The target is a Roadblock/LAMTOR2 domain-containing protein from unclassified Deltaproteobacteria.

Target sequence: MDQETLRQVHNILHSIVRQGMGRVGFMLNQNGRLIAHVGSSPSFHPQARFSEMTEGEEGENVYMSGIEDRYIVGVVFGELVTMETVRDAVEAARPQLTQVLSPYLPR

Starting minibinder: SKLEQLEEMLENFREFVEENADDEEKEFINDVVREVKEMARKGKSAKEILEYIKREERELLATVDPSTRSLVIFIFALLKAIIIFAMRRS

A model of the two together, with the target as the first chain:
């Protein structure tokens, strides 16, 4: 996947996390490889950010949705956030995400 | 097949774990992956597999340092993602 597409995916994931009040946004391909991930902070890094996020968060949830059976977009969110809020943020971004990914989707 | 896709995704997940987790956490998570593969081969439902994964996640989170908990949560989120995607109802 080219750099411009990854940058656009990263920006869309960031928007999803902010709108959905999530902690982490991520995308996998159909083979389970992590393509992109973002935290609730611009400096997200798995080690650094997860230590800040884990205190008292045993009940964290994951929302997931497929894109054309080719990609998985996912959001990790805390107990105070409803799944409906996360789902709405993902669905609002789905058209843009599908458009950006269109060169890599089946015809 | 869906089982072949699941096993490929799980193997790629294990590669991610090898790069990001400490040896003790790797061993625990590898055992979880092995059991998930066995459950899938026996025809267990996605719900049963996800409940197993959630129990194992809770177990590991109870033992790791606070600085590691975020990584464990993310690693298990990826594993849950794989199960939900690979085993979704058609």
């Amino acid at each position: 996947m080219d750099q411009e597409t990854l940058r656009q995916v990263h920006n869309i994931l960031h928007s999803i996390v902010r709108q959905g009040m999530g902690r982490v946004g991520f995308m996998l391909n159909q083979n389970g490889r992590l393509i992109a991930h973002v935290g609730s902070s611009p400096s997200f890094h798995p080690q650094a950010r997860f230590s800040e996020m884990t205190e008292g968060e045993e009940g964290e949830n994951v929302y997931m949705s497929g894109i054309e059976d080719r990609y998985i977009v996912g959001v990790v969110f805390g107990e105070l956030v409803t799944m409906e809020t996360v789902r709405d943020a993902v669905e609002a971004a789905r058209p843009q995400l599908t458009q950006v990914l269109s060169p890599y989707l089946p015809r | 097949s869906k089982l072949e896709q699941l096993e490929e995704m799980l193997e790629n997940f294990r590669e991610f774990v090898e790069e990001n987790a400490d040896d003790e956490e790797k061993e625990f998570i590898n055992d979880v992956v092995r059991e998930v593969k066995e459950m899938a081969r026996k025809g267990k439902s996605a719900k049963e597999i996800l409940e197993y994964i959630k129990r194992e996640e809770r177990e590991l989170l109870a033992t790791v340092d606070p600085s590691t908990r975020s990584l464990v949560i993310f690693i298990f989120a990826l594993l849950k993602a794989i199960i939900i995607f690979a085993m979704r109802r058609s």

All structures and binding outcomes here come from computation, and none has been measured.

## Variant 1: N12D and F74R

Together, N12D and F74R are predicted to impair binding severely, and the model cannot place the variant reliably. In the starting design, N12 on binder helix 1 hydrogen-bonds to target R33 and the backbone of N31, while F74 on helix 4 lies against target V24, F26, L34 and H37. Aspartate lacks asparagine's hydrogen-bond donor, and arginine brings a charge to a largely nonpolar patch. Either could be responsible, and neither is kept.

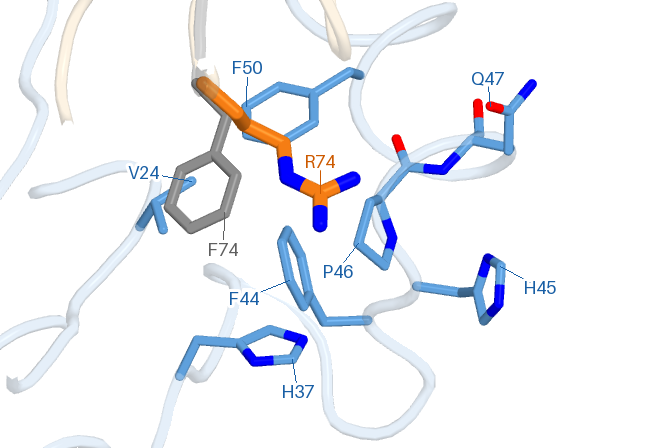
F74R, laid onto the starting pose near target V24, H37 and F44, with the old side chain gray, the new one orange and target residues blue. These views use one predicted model apiece and draw its polar contacts as dashes; the discussion ignores those that don't recur across predictions.

## Variant 2: R69Q

R69Q is expected to leave affinity about the same. Neither arginine nor glutamine at this helix 4 position makes a lasting contact with the target, which probably explains why the charge matters so little, even though the pose shifts. The starting design remains the parent sequence.

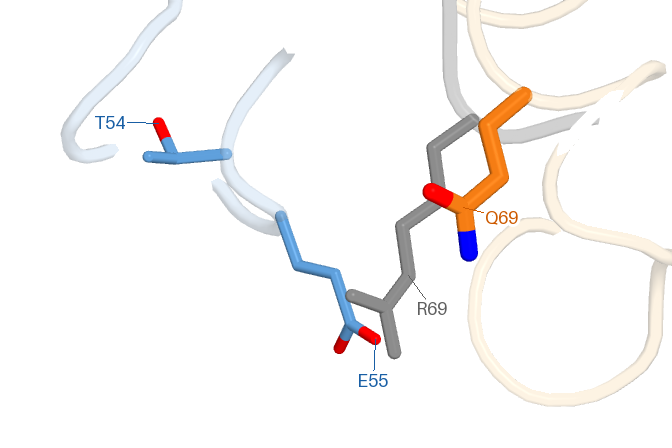
R69Q, shown with target T54 and E55.

## Variant 3: I84M

With I84M, the binder is predicted to bind much more tightly. Both side chains rest on M64, on a target strand, so the new contacts appear elsewhere along helix 4: binder A77 meets target V62, and binder I82 meets target L28. Isoleucine branches close to the backbone, whereas methionine is unbranched and flexible, and may let the helix settle more closely onto the strands. This variant becomes the parent sequence.

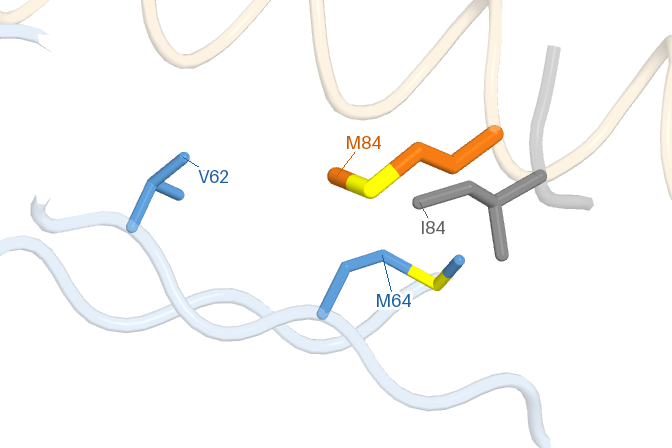
I84M, shown with target V62 and M64.

## Variant 4: F85R

F85R is predicted to destabilize the complex greatly, leaving no dependable binding arrangement. In the parent sequence, F85 sits near the end of helix 4, against target D69 and I72. An arginine might seem a good partner for D69, but any such attraction apparently fails to make up for losing the ring against nonpolar I72. F85 stays.

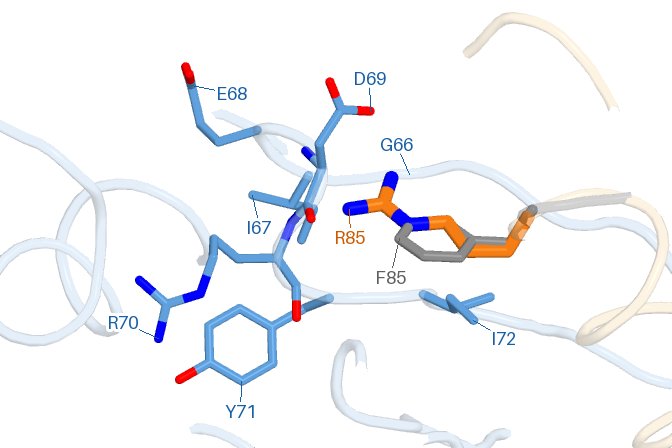
F85R, laid onto the parent pose beside target D69, Y71 and I72.

## Variant 5: F13L and M84I

The combination of F13L and M84I is far inferior by the score. On helix 1, F13 only grazes target G32, and leucine makes no consistent contact. I84 still reaches target M64, but the pose moves and binder A77 and I82 lose hold of target V62 and L28. These are the contacts that arrived with M84, so its reversal is a likely cause, though F13L may contribute. Both substitutions are dropped.

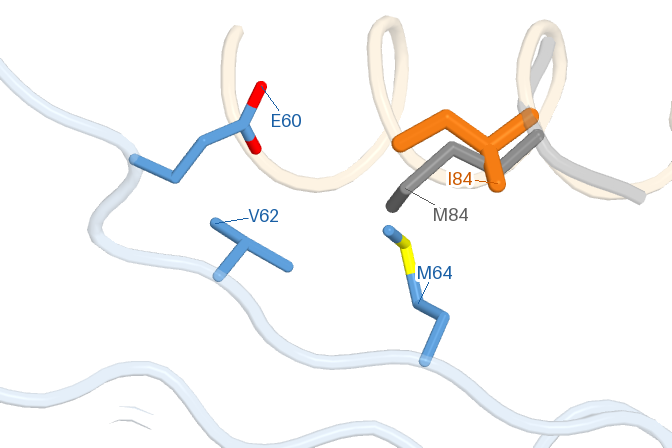
M84I, shown with target E60, V62 and M64.

## Variant 6: F85Y

F85Y is expected to reduce affinity sharply. The tyrosine keeps the contact with target I72, leans on M64 and hydrogen-bonds to the backbone of D69, but binder I82 comes away from target L28. Accommodating the hydroxyl may disturb the neighboring turn of the helix. An added hydrogen bond does not guarantee a better interface, and the parent sequence is unchanged.

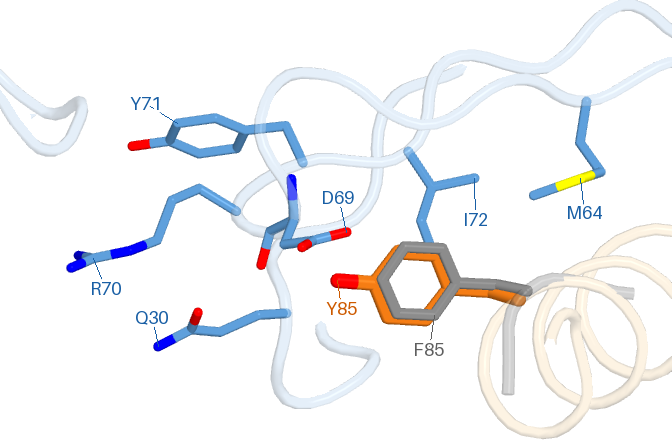
F85Y, shown with target M64, D69 and I72.

## Variant 7: Q5N and F85K

A binder carrying Q5N and F85K is predicted to bind far more weakly, and its position on the target is uncertain. Q5, on helix 1, normally hydrogen-bonds to the backbone of target Q30, which the shorter asparagine may struggle to reach. Lysine replaces the ring beside target D69 and I72 with a charged chain. This variant cannot separate the two effects, and it is discarded.

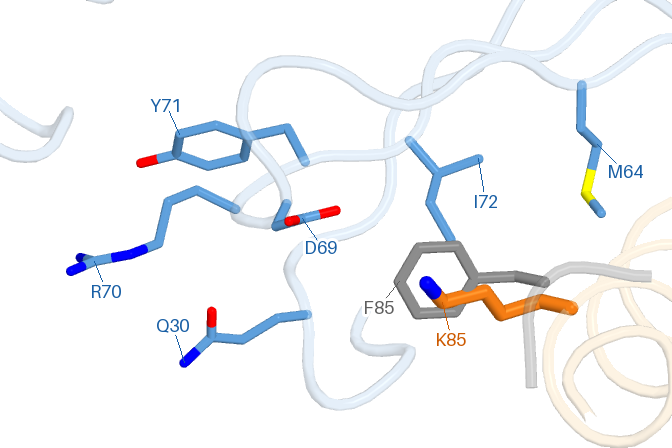
F85K, shown with target Q30, D69 and I72.

## Variant 8: I82M

I82M is predicted to impair binding substantially. The methionine retains isoleucine's contact with target L28 and extends to G32. However, binder M9, A77 and A81 lose their contacts with target Q30, V62 and M64, respectively. The longer side chain may prop both helices away from the surface, so a swap that helps at position 84 does not transfer two residues along. I82 is retained.

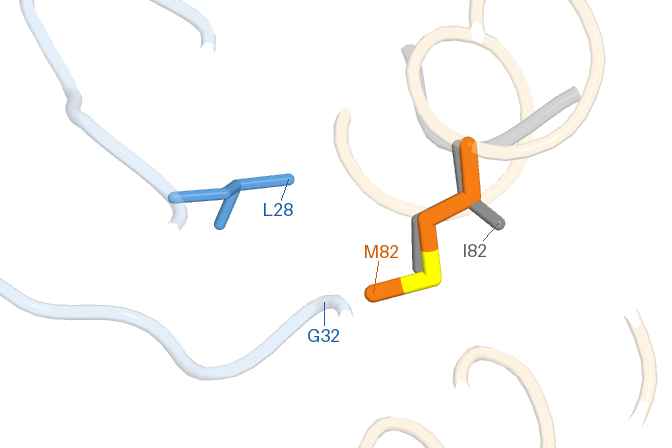
I82M, shown with target L28 and G32.

## Variant 9: F85L

For F85L, the prediction is a much less stable complex. Leucine still touches target I72 but no longer D69, and the binder shifts. Binder L78 picks up target L34, while binder E8, M9 and I82 part from target N31, Q30 and L28. Being hydrophobic appears insufficient at position 85, where the size and flat shape of the ring may help set the pose. The substitution is not kept.

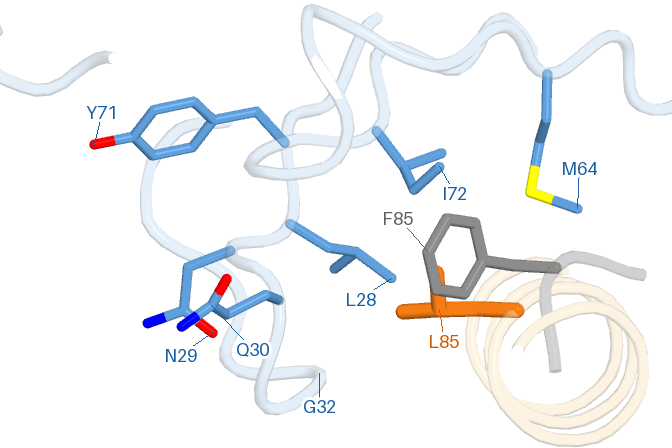
F85L, shown with target L28, M64 and I72.

## Variant 10: F85K

On its own, F85K is expected to cause a large drop in affinity, again without a trustworthy pose. Lysine is therefore enough to produce the kind of loss seen in variant 7, which leaves the effect of Q5N unknown. As with arginine, a charged chain seems a poor replacement for the ring against target I72, despite the acidic D69 nearby. The parent sequence stands.

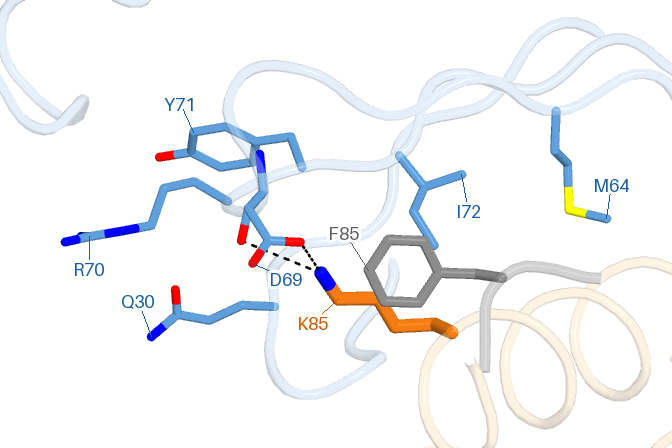
F85K, shown with target M64, D69 and I72.

## Variant 11: A77F

A77F is predicted to destabilize the complex severely, and no convincing docked structure emerges. A77 lies on the binding face of helix 4, with its methyl group against target V62. Where so small a side chain already reaches the target, there is probably no room for a phenyl ring. Alanine stays.

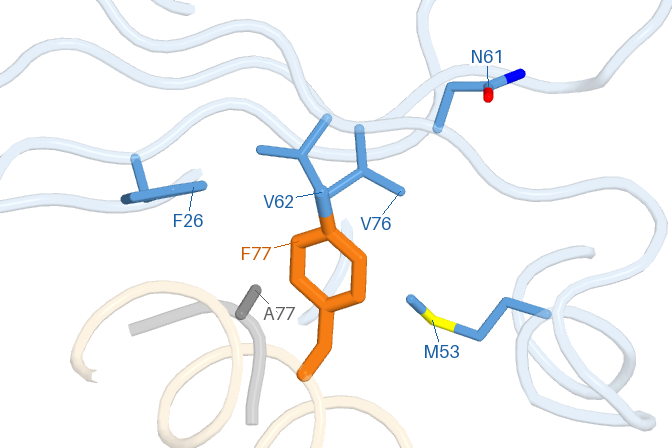
A77F, shown with target F26, V62 and V76.

## Variant 12: F85M

By the score, F85M is greatly inferior to the parent sequence. Methionine holds on to target I72 but trades D69 for L28, and the pose changes. Binder I82 loses L28, and on helix 1 both the Q5 hydrogen bond and the M9 contact with target Q30 disappear. Like leucine, this flexible chain seems unable to hold the binder where phenylalanine does, so F85 is retained.

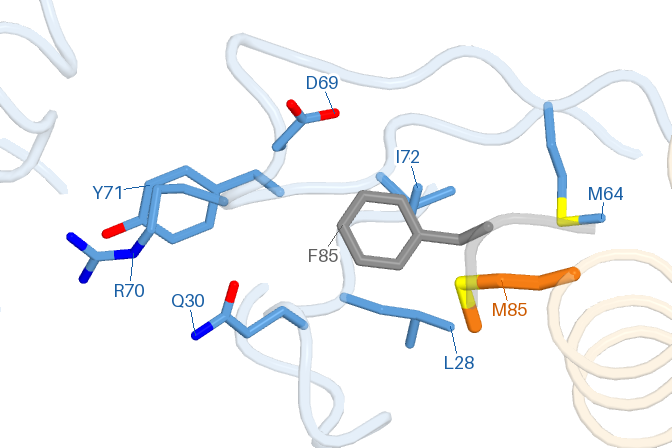
F85M, shown with target L28, D69 and I72.

## Variant 13: L71I

The L71I variant is predicted to bind more weakly. L71, on helix 4, has no persistent target contact, and isoleucine only brushes P42 in a target loop as the pose shifts. These contacts do not explain the loss, though a β-branched residue is generally less comfortable in a helix. Leucine is kept.

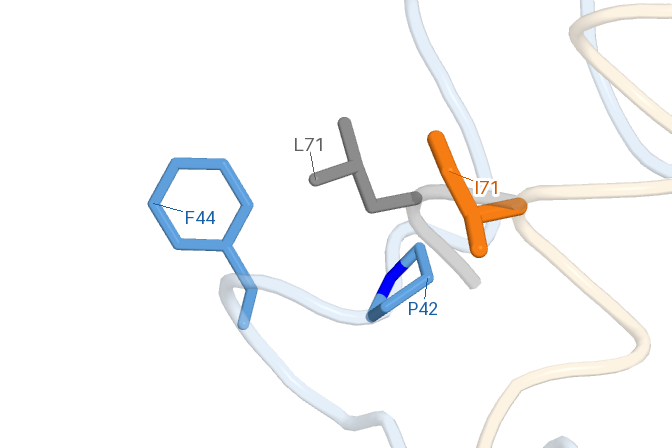
L71I, shown with target P42 and F44.

## Variant 14: E8T

E8T is expected to enhance affinity. The glutamate on helix 1 rests against N31 in a target loop, whereas the shorter, neutral threonine makes only a glancing contact with it. The contacts offer no clear reason for the gain, although removing a charge from the edge of the interface could lower the cost of shedding water. E8T joins I84M in the parent sequence.

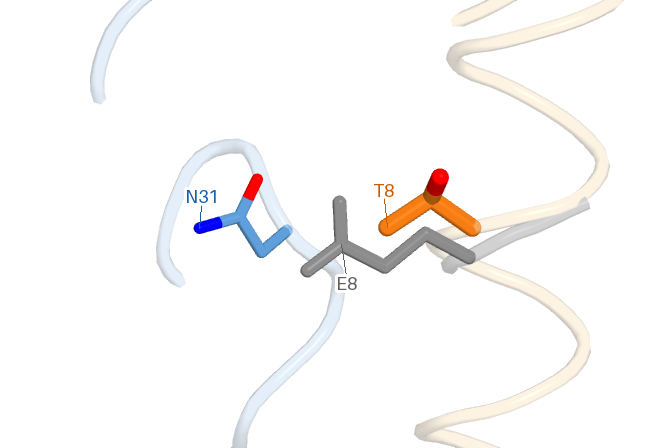
E8T, shown with target N31.

## Variant 15: R58T and A77L

R58T with A77L is predicted to impair binding heavily. On helix 3, R58 just reaches target E57, and threonine loses that contact. L77 meets target V24 and V76 in place of alanine's partner V62, and the pose shifts. Binder I73 and F74 lose target E60 and F26, binder K80 exchanges target V62 for a salt bridge with E60, and binder E57 ends up near the like-charged target E57.

Crowding at position 77 would agree with the A77F result, but R58T may share the blame. Neither is carried forward.

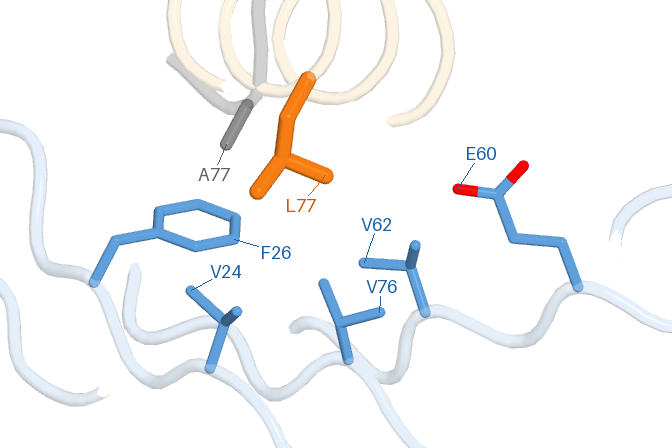
A77L, shown with target V24, V62 and V76.

## Variant 16: F74K and L78R

Combining F74K and L78R is expected to reduce affinity drastically, and the model finds no reliable placement. In the parent sequence, F74 covers target V24, F26, L34 and H37, and L78, one turn along, also presses on F26. Burying positive charges on this mostly hydrophobic surface is probably costly, although the share of each is unknown. Both are discarded.

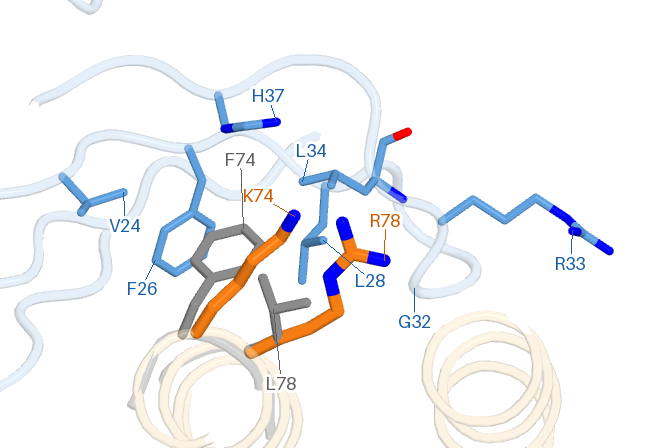
F74K and L78R, laid onto the parent pose near target V24, F26, L34 and H37.

## Variant 17: S70G and L78M

S70G and L78M together are predicted to improve binding. On helix 4, S70 lightly touches target S41, while glycine skims P42 and F44 in the same loop. M78 keeps leucine's contact with target F26 and adds L28, and binder A77 now reaches F26 too. Fuller coverage of the strands is a plausible explanation, but neither substitution is tested alone. Both enter the parent sequence.

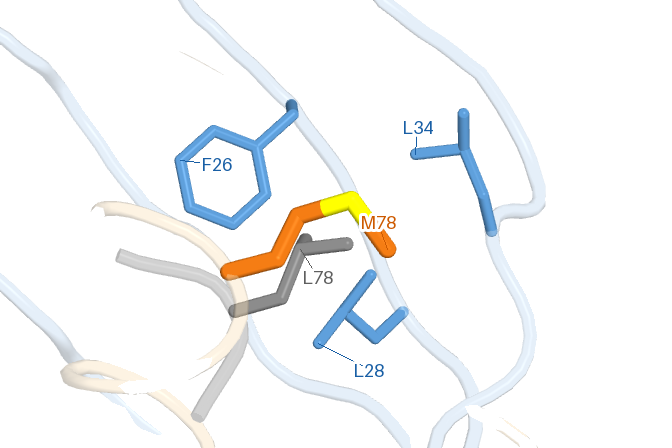
L78M, shown with target F26, L28 and L34.

## The final design and what the target favors

Variant 17 is the best design overall. It carries E8T, S70G, L78M and I84M, has a confidently modelled interface, and is predicted to bind much more tightly than the starting design.

Final minibinder: SKLEQLETMLENFREFVEENADDEEKEFINDVVREVKEMARKGKSAKEILEYIKREERELLATVDPSTRGLVIFIFAMLKAIIMFAMRRS

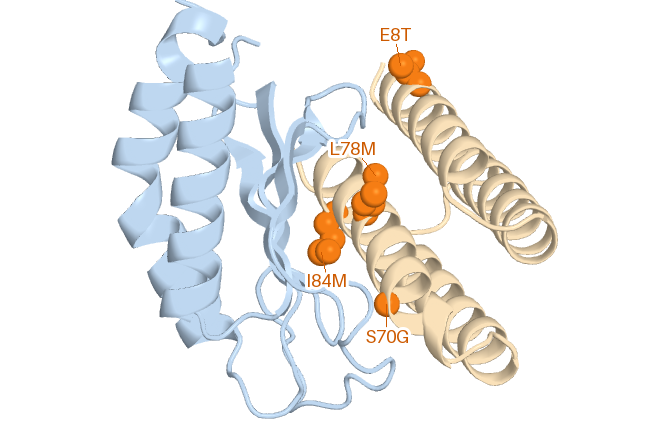
The final complex, with the target pale blue, the binder pale orange and the side chains that differ from the start as orange spheres.

The predictions favor a hydrophobic helix 4 laid across the target's strands. Binder F74 covers target V24, F26, L34 and H37, with A77, M78 and A81 gathered around target F26 and M78 and I82 against L28. Position 77 appears to need a small side chain, and position 82 prefers isoleucine to methionine. At 84, flexible methionine gives the largest predicted gain from a single substitution and ends up against target E58, V62 and M64. Position 85, against target M64, G66, D69 and I72, favors phenylalanine over tyrosine, leucine, methionine, lysine and arginine.

Helix 1 supplies a more polar edge along the target loop from Q30 to L34. Binder Q5 and N12 form hydrogen bonds, E15 pairs with target R33, M9 and F16 add packing, and position 8 favors threonine over glutamate. Binder K54 and R89 form salt bridges with target E60 and D69, though their contribution is untested.

The predictions argue against positive charges on the hydrophobic face, at position 85 and probably at 74 and 78, and against extra bulk at 77. They also disfavor substitutions that gain a local contact while disturbing the fit of the rest of the binder.